Our target is a DUF302 domain-containing protein from Campylobacter.

Target sequence: MFEHSKLAKEVNLEMRDTVVVAFGAPKAGTPLMQCEPSIALELPLKMVIYKDNDSKTVVAYRDIKDIAKSYGANCDEVVNKLSAAQSNFFKAITK

Starting binder: QSIVRIELSGSVSIPEALFNLYRAARKRAEDPLAAAIAANLPQALTQYLRELSVGEDIDEESEEERQEFVREMREELQ

Every structure and outcome you will see comes from computation, and none has been measured.

## Candidate 1

With L41F/Q43P on the binder, predicted binding goes down relative to our starting design. On binder helix 2, Phe41 meets the same target residues as leucine, Val21 and Met47. Position 43 has no steady contact, but proline may strain the helix. We can't separate the two effects.

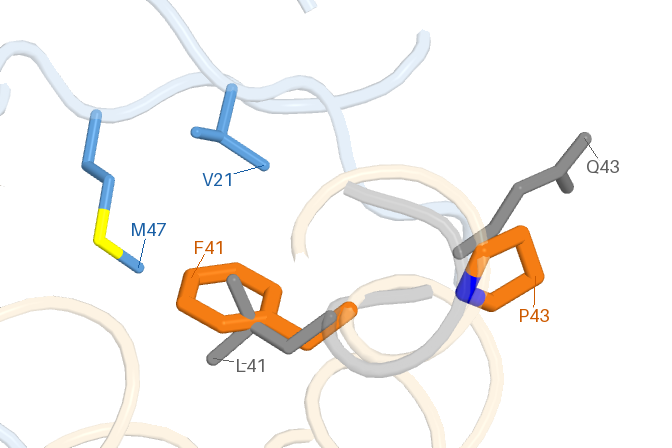
L41F/Q43P beside target Val21 and Met47, with old side chains gray, new ones orange and target residues blue. Throughout, dashed lines are the polar contacts of just the one model drawn; some don't hold up in repeat predictions, and the text doesn't count them.

## Candidate 2

In the predictions, K27E/N40A appears to boost binding, and it becomes the running best. Binder position 27 stays out of contact, while Ala40, like the asparagine before it, rests against target Phe23. A helix-friendly methyl group may suit that ring better, though neither mutation is tested alone.

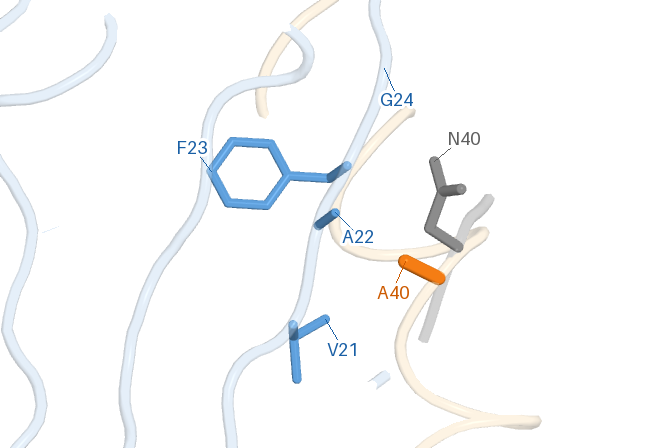
N40A beside target Val21, Ala22, Phe23 and Gly24.

## Candidate 3

With L8F/L41K/A44G/Q47N, the modelled association seems to deteriorate sharply. Binder Phe8 reaches further across the target, but helix 2 loses contacts: Lys41 leaves target Val21 and Met47, and Gly44 and Asn47 leave target Met1. A charge probably suits that greasy patch poorly, and glycine may loosen the helix.

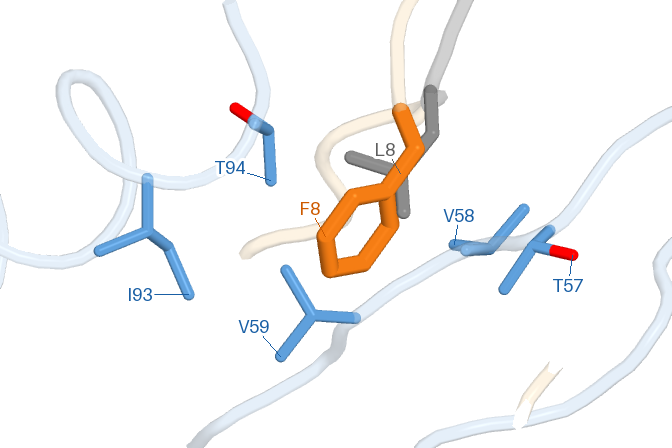
L8F among target Thr57, Val59, Ile93 and Thr94.

## Candidate 4

I14T/A44R is predicted to underperform the running best. Ile14, on binder helix 1, lies against target Asp17, Ile49, Tyr50 and Lys51; the smaller, polar threonine only grazes that area. Binder position 44 trades target Met1 for Val19. The lost isoleucine packing is a plausible cause.

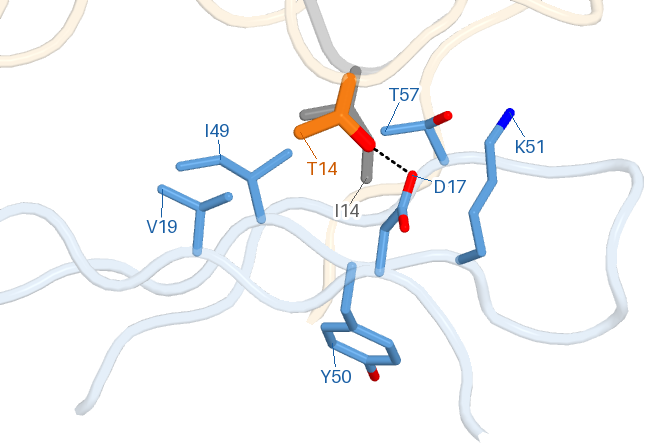
I14T near target Asp17, Ile49, Tyr50 and Lys51.

## Candidate 5

The computed effect of A36I/L41D is strongly unfavorable for binding. This binder can't be placed reliably, so we reason from the old contacts. Isoleucine may crowd target Phe23, Gly24 and Ala25, while aspartate would bring a charge against the target's nonpolar Val21 and Met47.

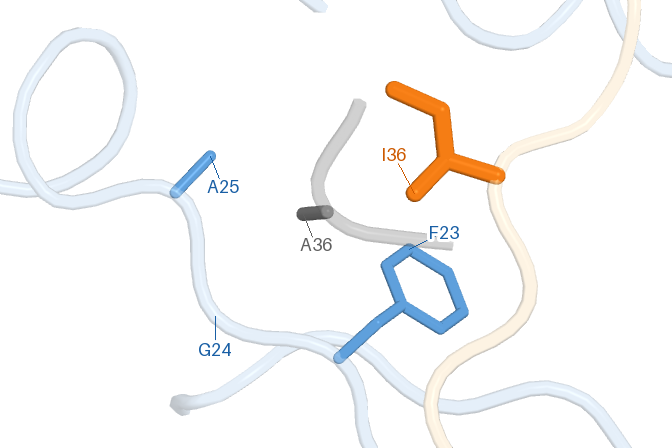
A36I, laid onto the earlier pose, by target Phe23, Gly24 and Ala25.

## Candidate 6

Put S2N/E7R/E16R/A44R on the binder and predicted binding goes up, so we carry all four forward. Look at the charges. On the binder's strand, Glu7 sits near the equally negative target Asp52, whereas Arg7 forms salt bridges with target Asp52 and Asp54. Binder Arg44 pairs with target Glu3, despite the target's nearby Lys6. Binder Asn2 touches target Asp66 without serine's hydrogen bond, and Arg16 has no steady partner. Better charge matching probably helps, but no single mutation can claim the gain.

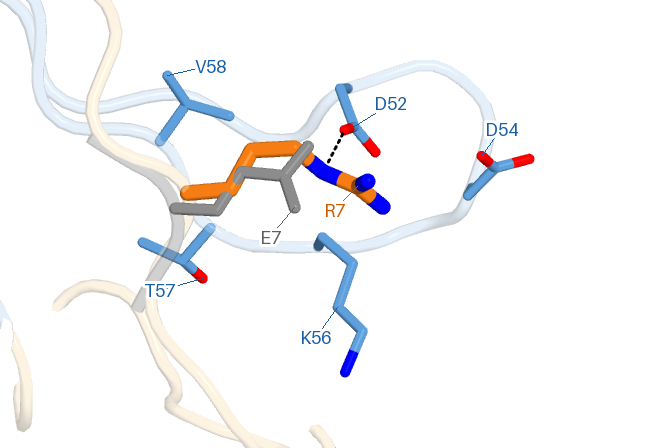
E7R with target Asp52, Asp54, Lys56 and Val58.

## Candidate 7

I6S/L21V/L33E/I37F appears to compromise predicted binding severely. Binder Ser6 keeps its backbone hydrogen bond to target Val59 but loses Ile93. Binder Val21 gives up target Met47, Ile49 and Phe89; Glu33 leaves target Phe23; and Phe37 loses target Phe89. Thinner hydrophobic packing throughout is the likely explanation.

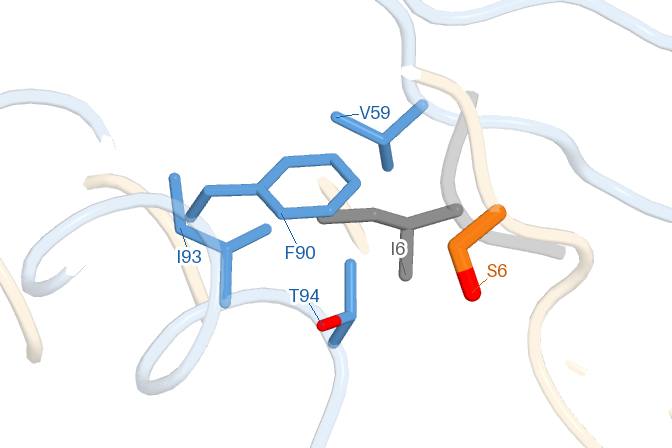
I6S beside target Val59, Phe90, Ile93 and Thr94.

## Candidate 8

With N2D/L18H/L21F/A36K, the computed association seems to deteriorate badly, and no dependable binding arrangement emerges. Binder Leu18 and Leu21 both cover target Ile49, where histidine may be too polar and phenylalanine awkwardly shaped. Binder Asp2 could also repel target Asp66, and Lys36 could crowd the target's Phe23 loop.

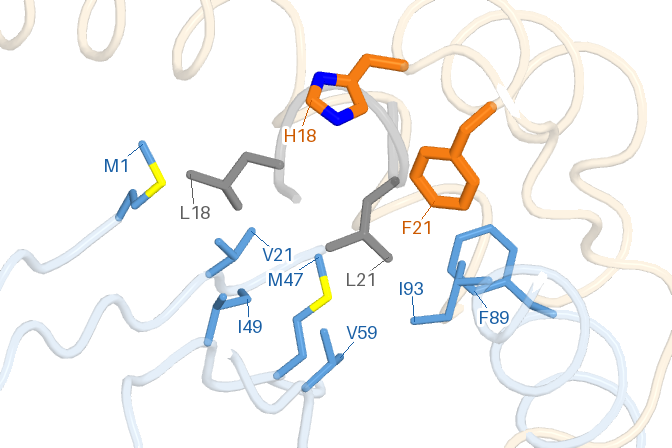
L21F and L18H, overlaid on the earlier pose, near target Met47, Ile49, Phe89 and Ile93.

## Candidate 9

A17L/P32E is expected to fall short of the running best. Binder Leu17 gains packing on target Ile49, Val59 and Ile93, but binder Ile6 loses target Phe90 and Ile93, and binder Leu8 loses target Val59. Perhaps the larger side chain displaces its neighbors. Binder Glu32 also gives up proline's faint contacts.

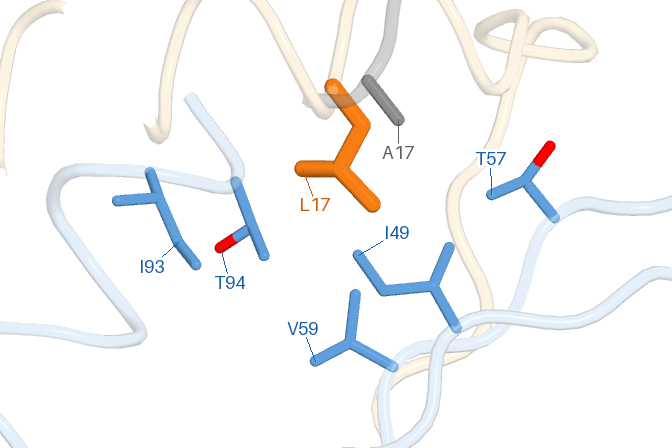
A17L among target Ile49, Val59 and Ile93.

## Candidate 10

For Q1M/L21G/A36V/D59K, the predicted effect is very unfavorable. Binder Gly21 has no side chain to fill leucine's hydrophobic site, Val36 retains only target Ala25, and Lys59 loses aspartate's salt bridge to target Lys51. The binder shifts, and its Met1 reaching target Arg62 apparently can't compensate.

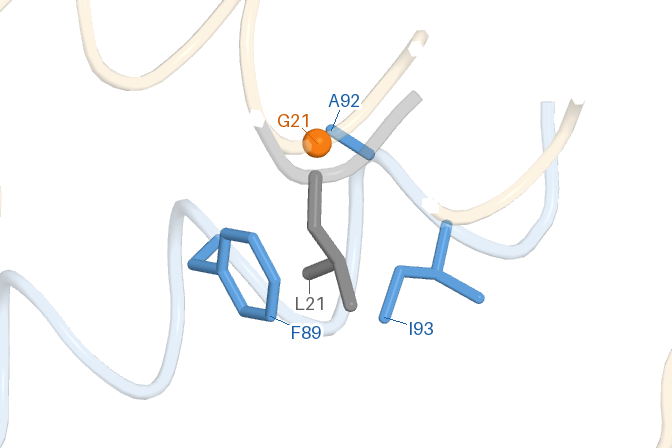
L21G near target Phe89, Ala92 and Ile93, with the old binder laid onto the new pose.

## Candidate 11

D31L/A40I/L41V/Y48H takes predicted binding far below the running best. The binder's placement is uncertain, but in the running best its positions 31 and 48 only brush the target, while 40 and 41 meet target Phe23 and Val21. Two adjacent beta-branched residues might destabilize helix 2 just there.

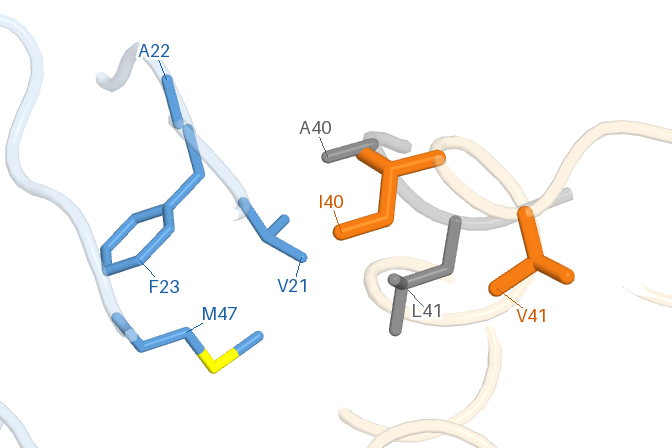
A40I and L41V, overlaid on the earlier pose, beside target Val21, Phe23 and Met47.

## Candidate 12

As modelled, L33S/Q43P/Y48E/E60F appears to weaken binding greatly. Binder Leu33 nestles among target Phe23, Ala85 and Gln86, whereas serine hardly reaches the surface. Binder Phe60 loses a salt bridge to target Lys51, Glu48 loses tyrosine's light contacts, and Pro43 may distort the helix. Any of these could contribute.

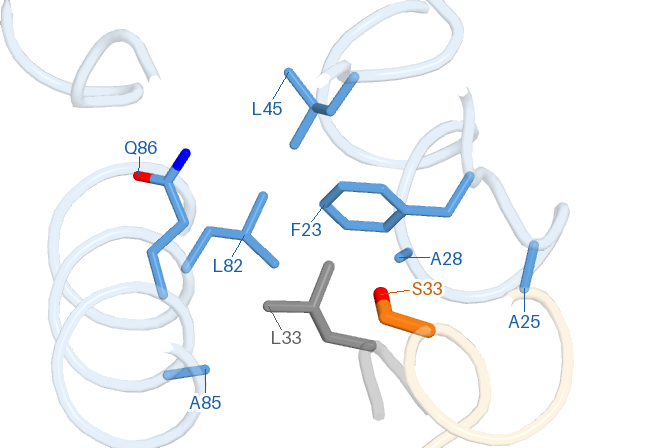
L33S near target Phe23, Ala85 and Gln86.

## Candidate 13

With L33S/L41F, the predicted association seems to fall steeply. Binder Phe41 still touches target Val21, but Ser33 keeps only target Phe23. Since L41F accompanies a milder loss in candidate 1, we can suspect the missing Leu33, although the backgrounds differ.

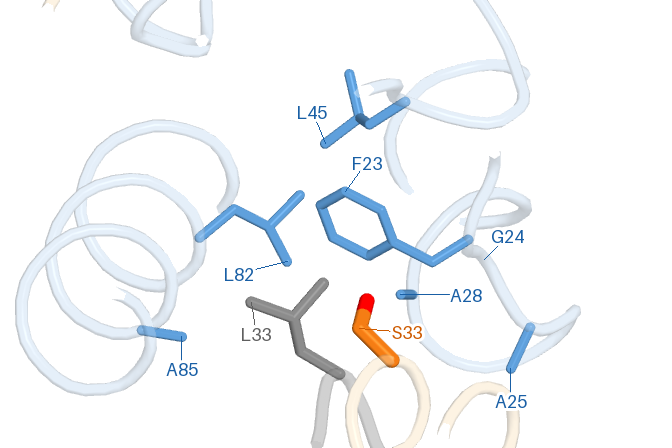
L33S with target Phe23, Leu45, Leu82 and Ala85.

## Candidate 14

I6L/L8I/S9E/L33W is computed to trail the running best by a wide margin. Binder positions 6 and 8 keep their backbone hydrogen bonds, and Glu9 has no steady partner. Binder Trp33 exchanges target Ala85 and Gln86 for Gly24, Ala28, Leu45 and Leu82. With so much packing remaining, the contacts don't readily explain the drop.

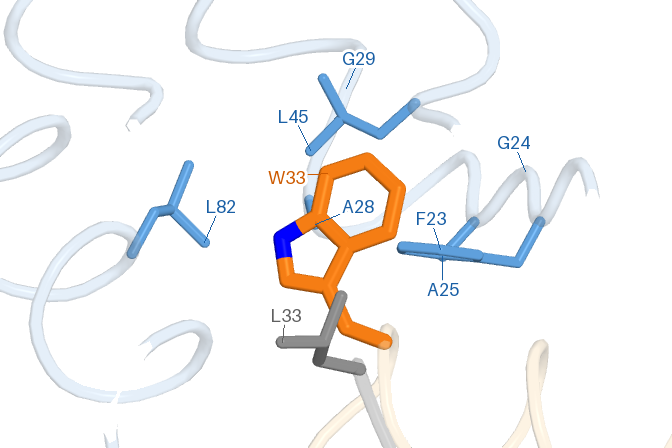
L33W among target Phe23, Ala28, Leu45 and Leu82.

## Candidate 15

The modelled effect of L8H/L21W is unfavorable for binding. Binder Trp21 gains a hydrogen bond to the backbone of target Ile93 but loses Phe89, and binder His8 loses target Val59. The leucines may simply fit this nonpolar surface better.

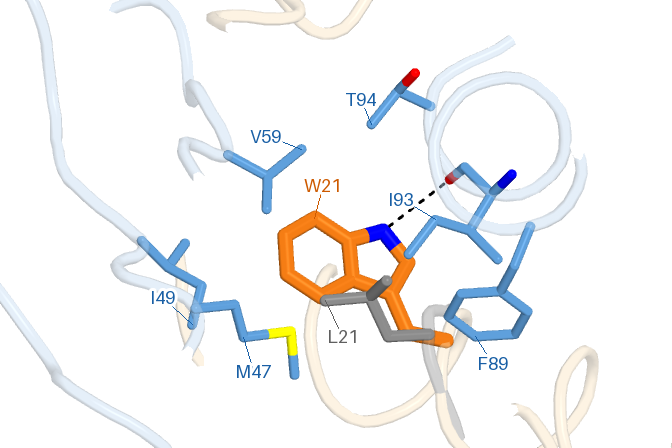
L21W among target Met47, Ile49, Phe89 and Ile93.

## Candidate 16

With Q1N/A34D on the binder, predicted binding is far down. Binder position 1 has no steady contact either way, and position 34 only skims target Phe89, with aspartate also brushing Ala85. The contacts say little, but a charge beside that ring may be costly.

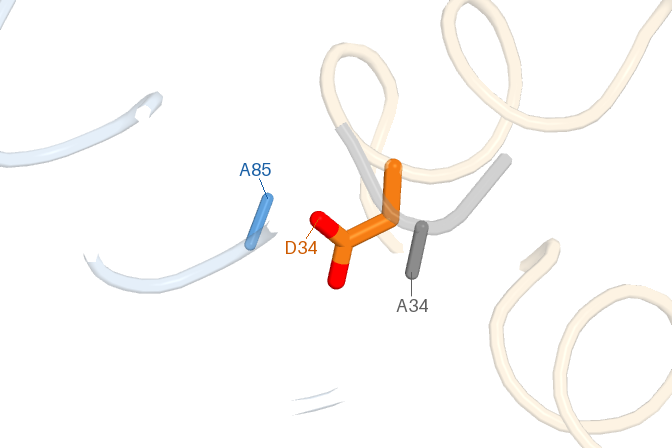
A34D beside target Ala85, with the old binder laid onto the new pose.

## Candidate 17

L8R/L18V/L33F/E60P appears to compromise computed binding heavily. The binder's strand seems to slip: Arg8 now pairs with target Asp52 and Asp54, and the original backbone hydrogen bonds give way. Binder Val18 leaves target Ile49, and Pro60 loses target Lys51. Broader packing by binder Phe33 evidently doesn't make up for this.

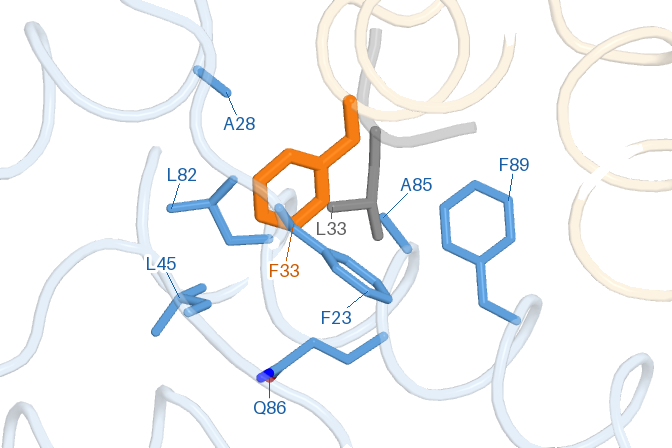
L33F among target Phe23, Leu45, Leu82 and Phe89.

## Candidate 18

With R7Q/E60D, the predicted association seems to hold, and the running best stays. Binder Gln7 replaces arginine's salt bridges with a hydrogen bond to target Asp52, while Asp60 loses target Lys51. Those bridges therefore look dispensable. Perhaps what matters at binder position 7 is avoiding a negative charge.

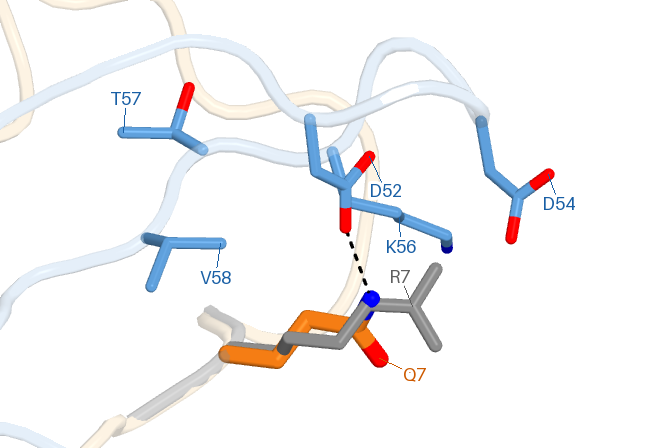
R7Q beside target Asp52, Asp54, Lys56 and Val58.

## Candidate 19

R7N/L18N is predicted to underperform the running best severely, leaving no trustworthy complex to inspect. Because binder position 7 tolerates glutamine, suspicion falls on Asn18, a polar replacement for the leucine against target Ile49. Still, Asn7 could share the blame.

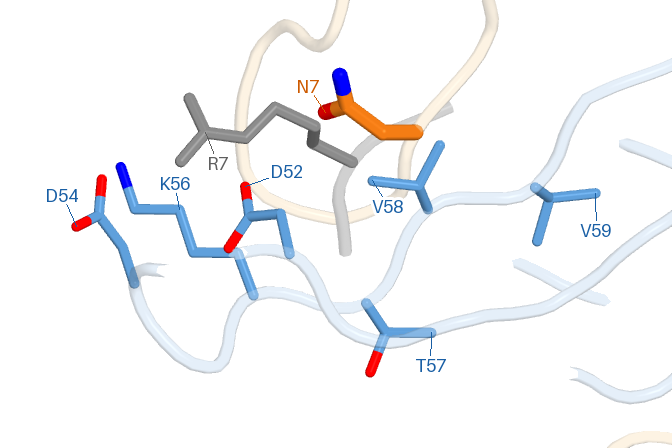
R7N near target Asp52, Asp54, Lys56 and Val58.

## What this target wants

Our overall best is candidate 6, carrying S2N/E7R/E16R/K27E/N40A/A44R. It has a confidently modelled interface and is predicted to bind better than the start.

Final binder: QNIVRIRLSGSVSIPRALFNLYRAARERAEDPLAAAIAAALPQRLTQYLRELSVGEDIDEESEEERQEFVREMREELQ

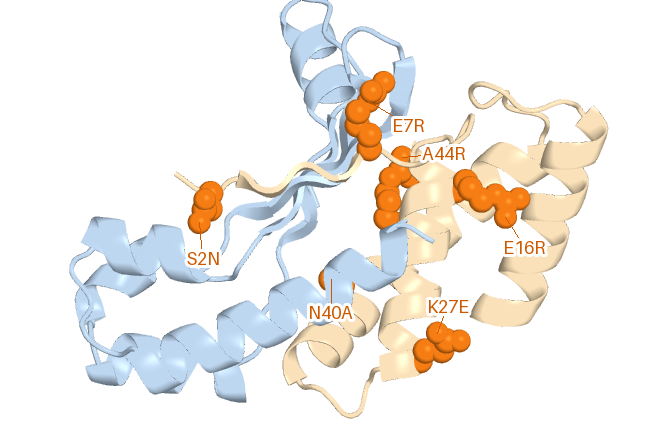
The final complex, with the target pale blue, the binder pale orange and mutated side chains as orange spheres.

So what do the predictions favor? First, a binder whose Val4, Ile6 and Leu8 pair backbone to backbone with target Tyr61, Val59 and Thr57. Second, medium-sized aliphatic side chains: binder Ile14, Leu18 and Leu21 around target Ile49, binder Leu33 and Ile37 against target Phe23, and binder Leu41 on target Val21. Alanine suits binder positions 36 and 40, beside the target's Phe23 loop.

At the edges, they favor arginine or glutamine at binder position 7, facing the target's aspartates, and accommodate arginine at 44, near target Glu3.

Because the mutations come in groups, the cautions are inferences: avoid shrinking the binder's interface leucines or swapping them for aromatics, putting polar or charged groups against hydrophobic patches, and introducing proline or glycine within the helices.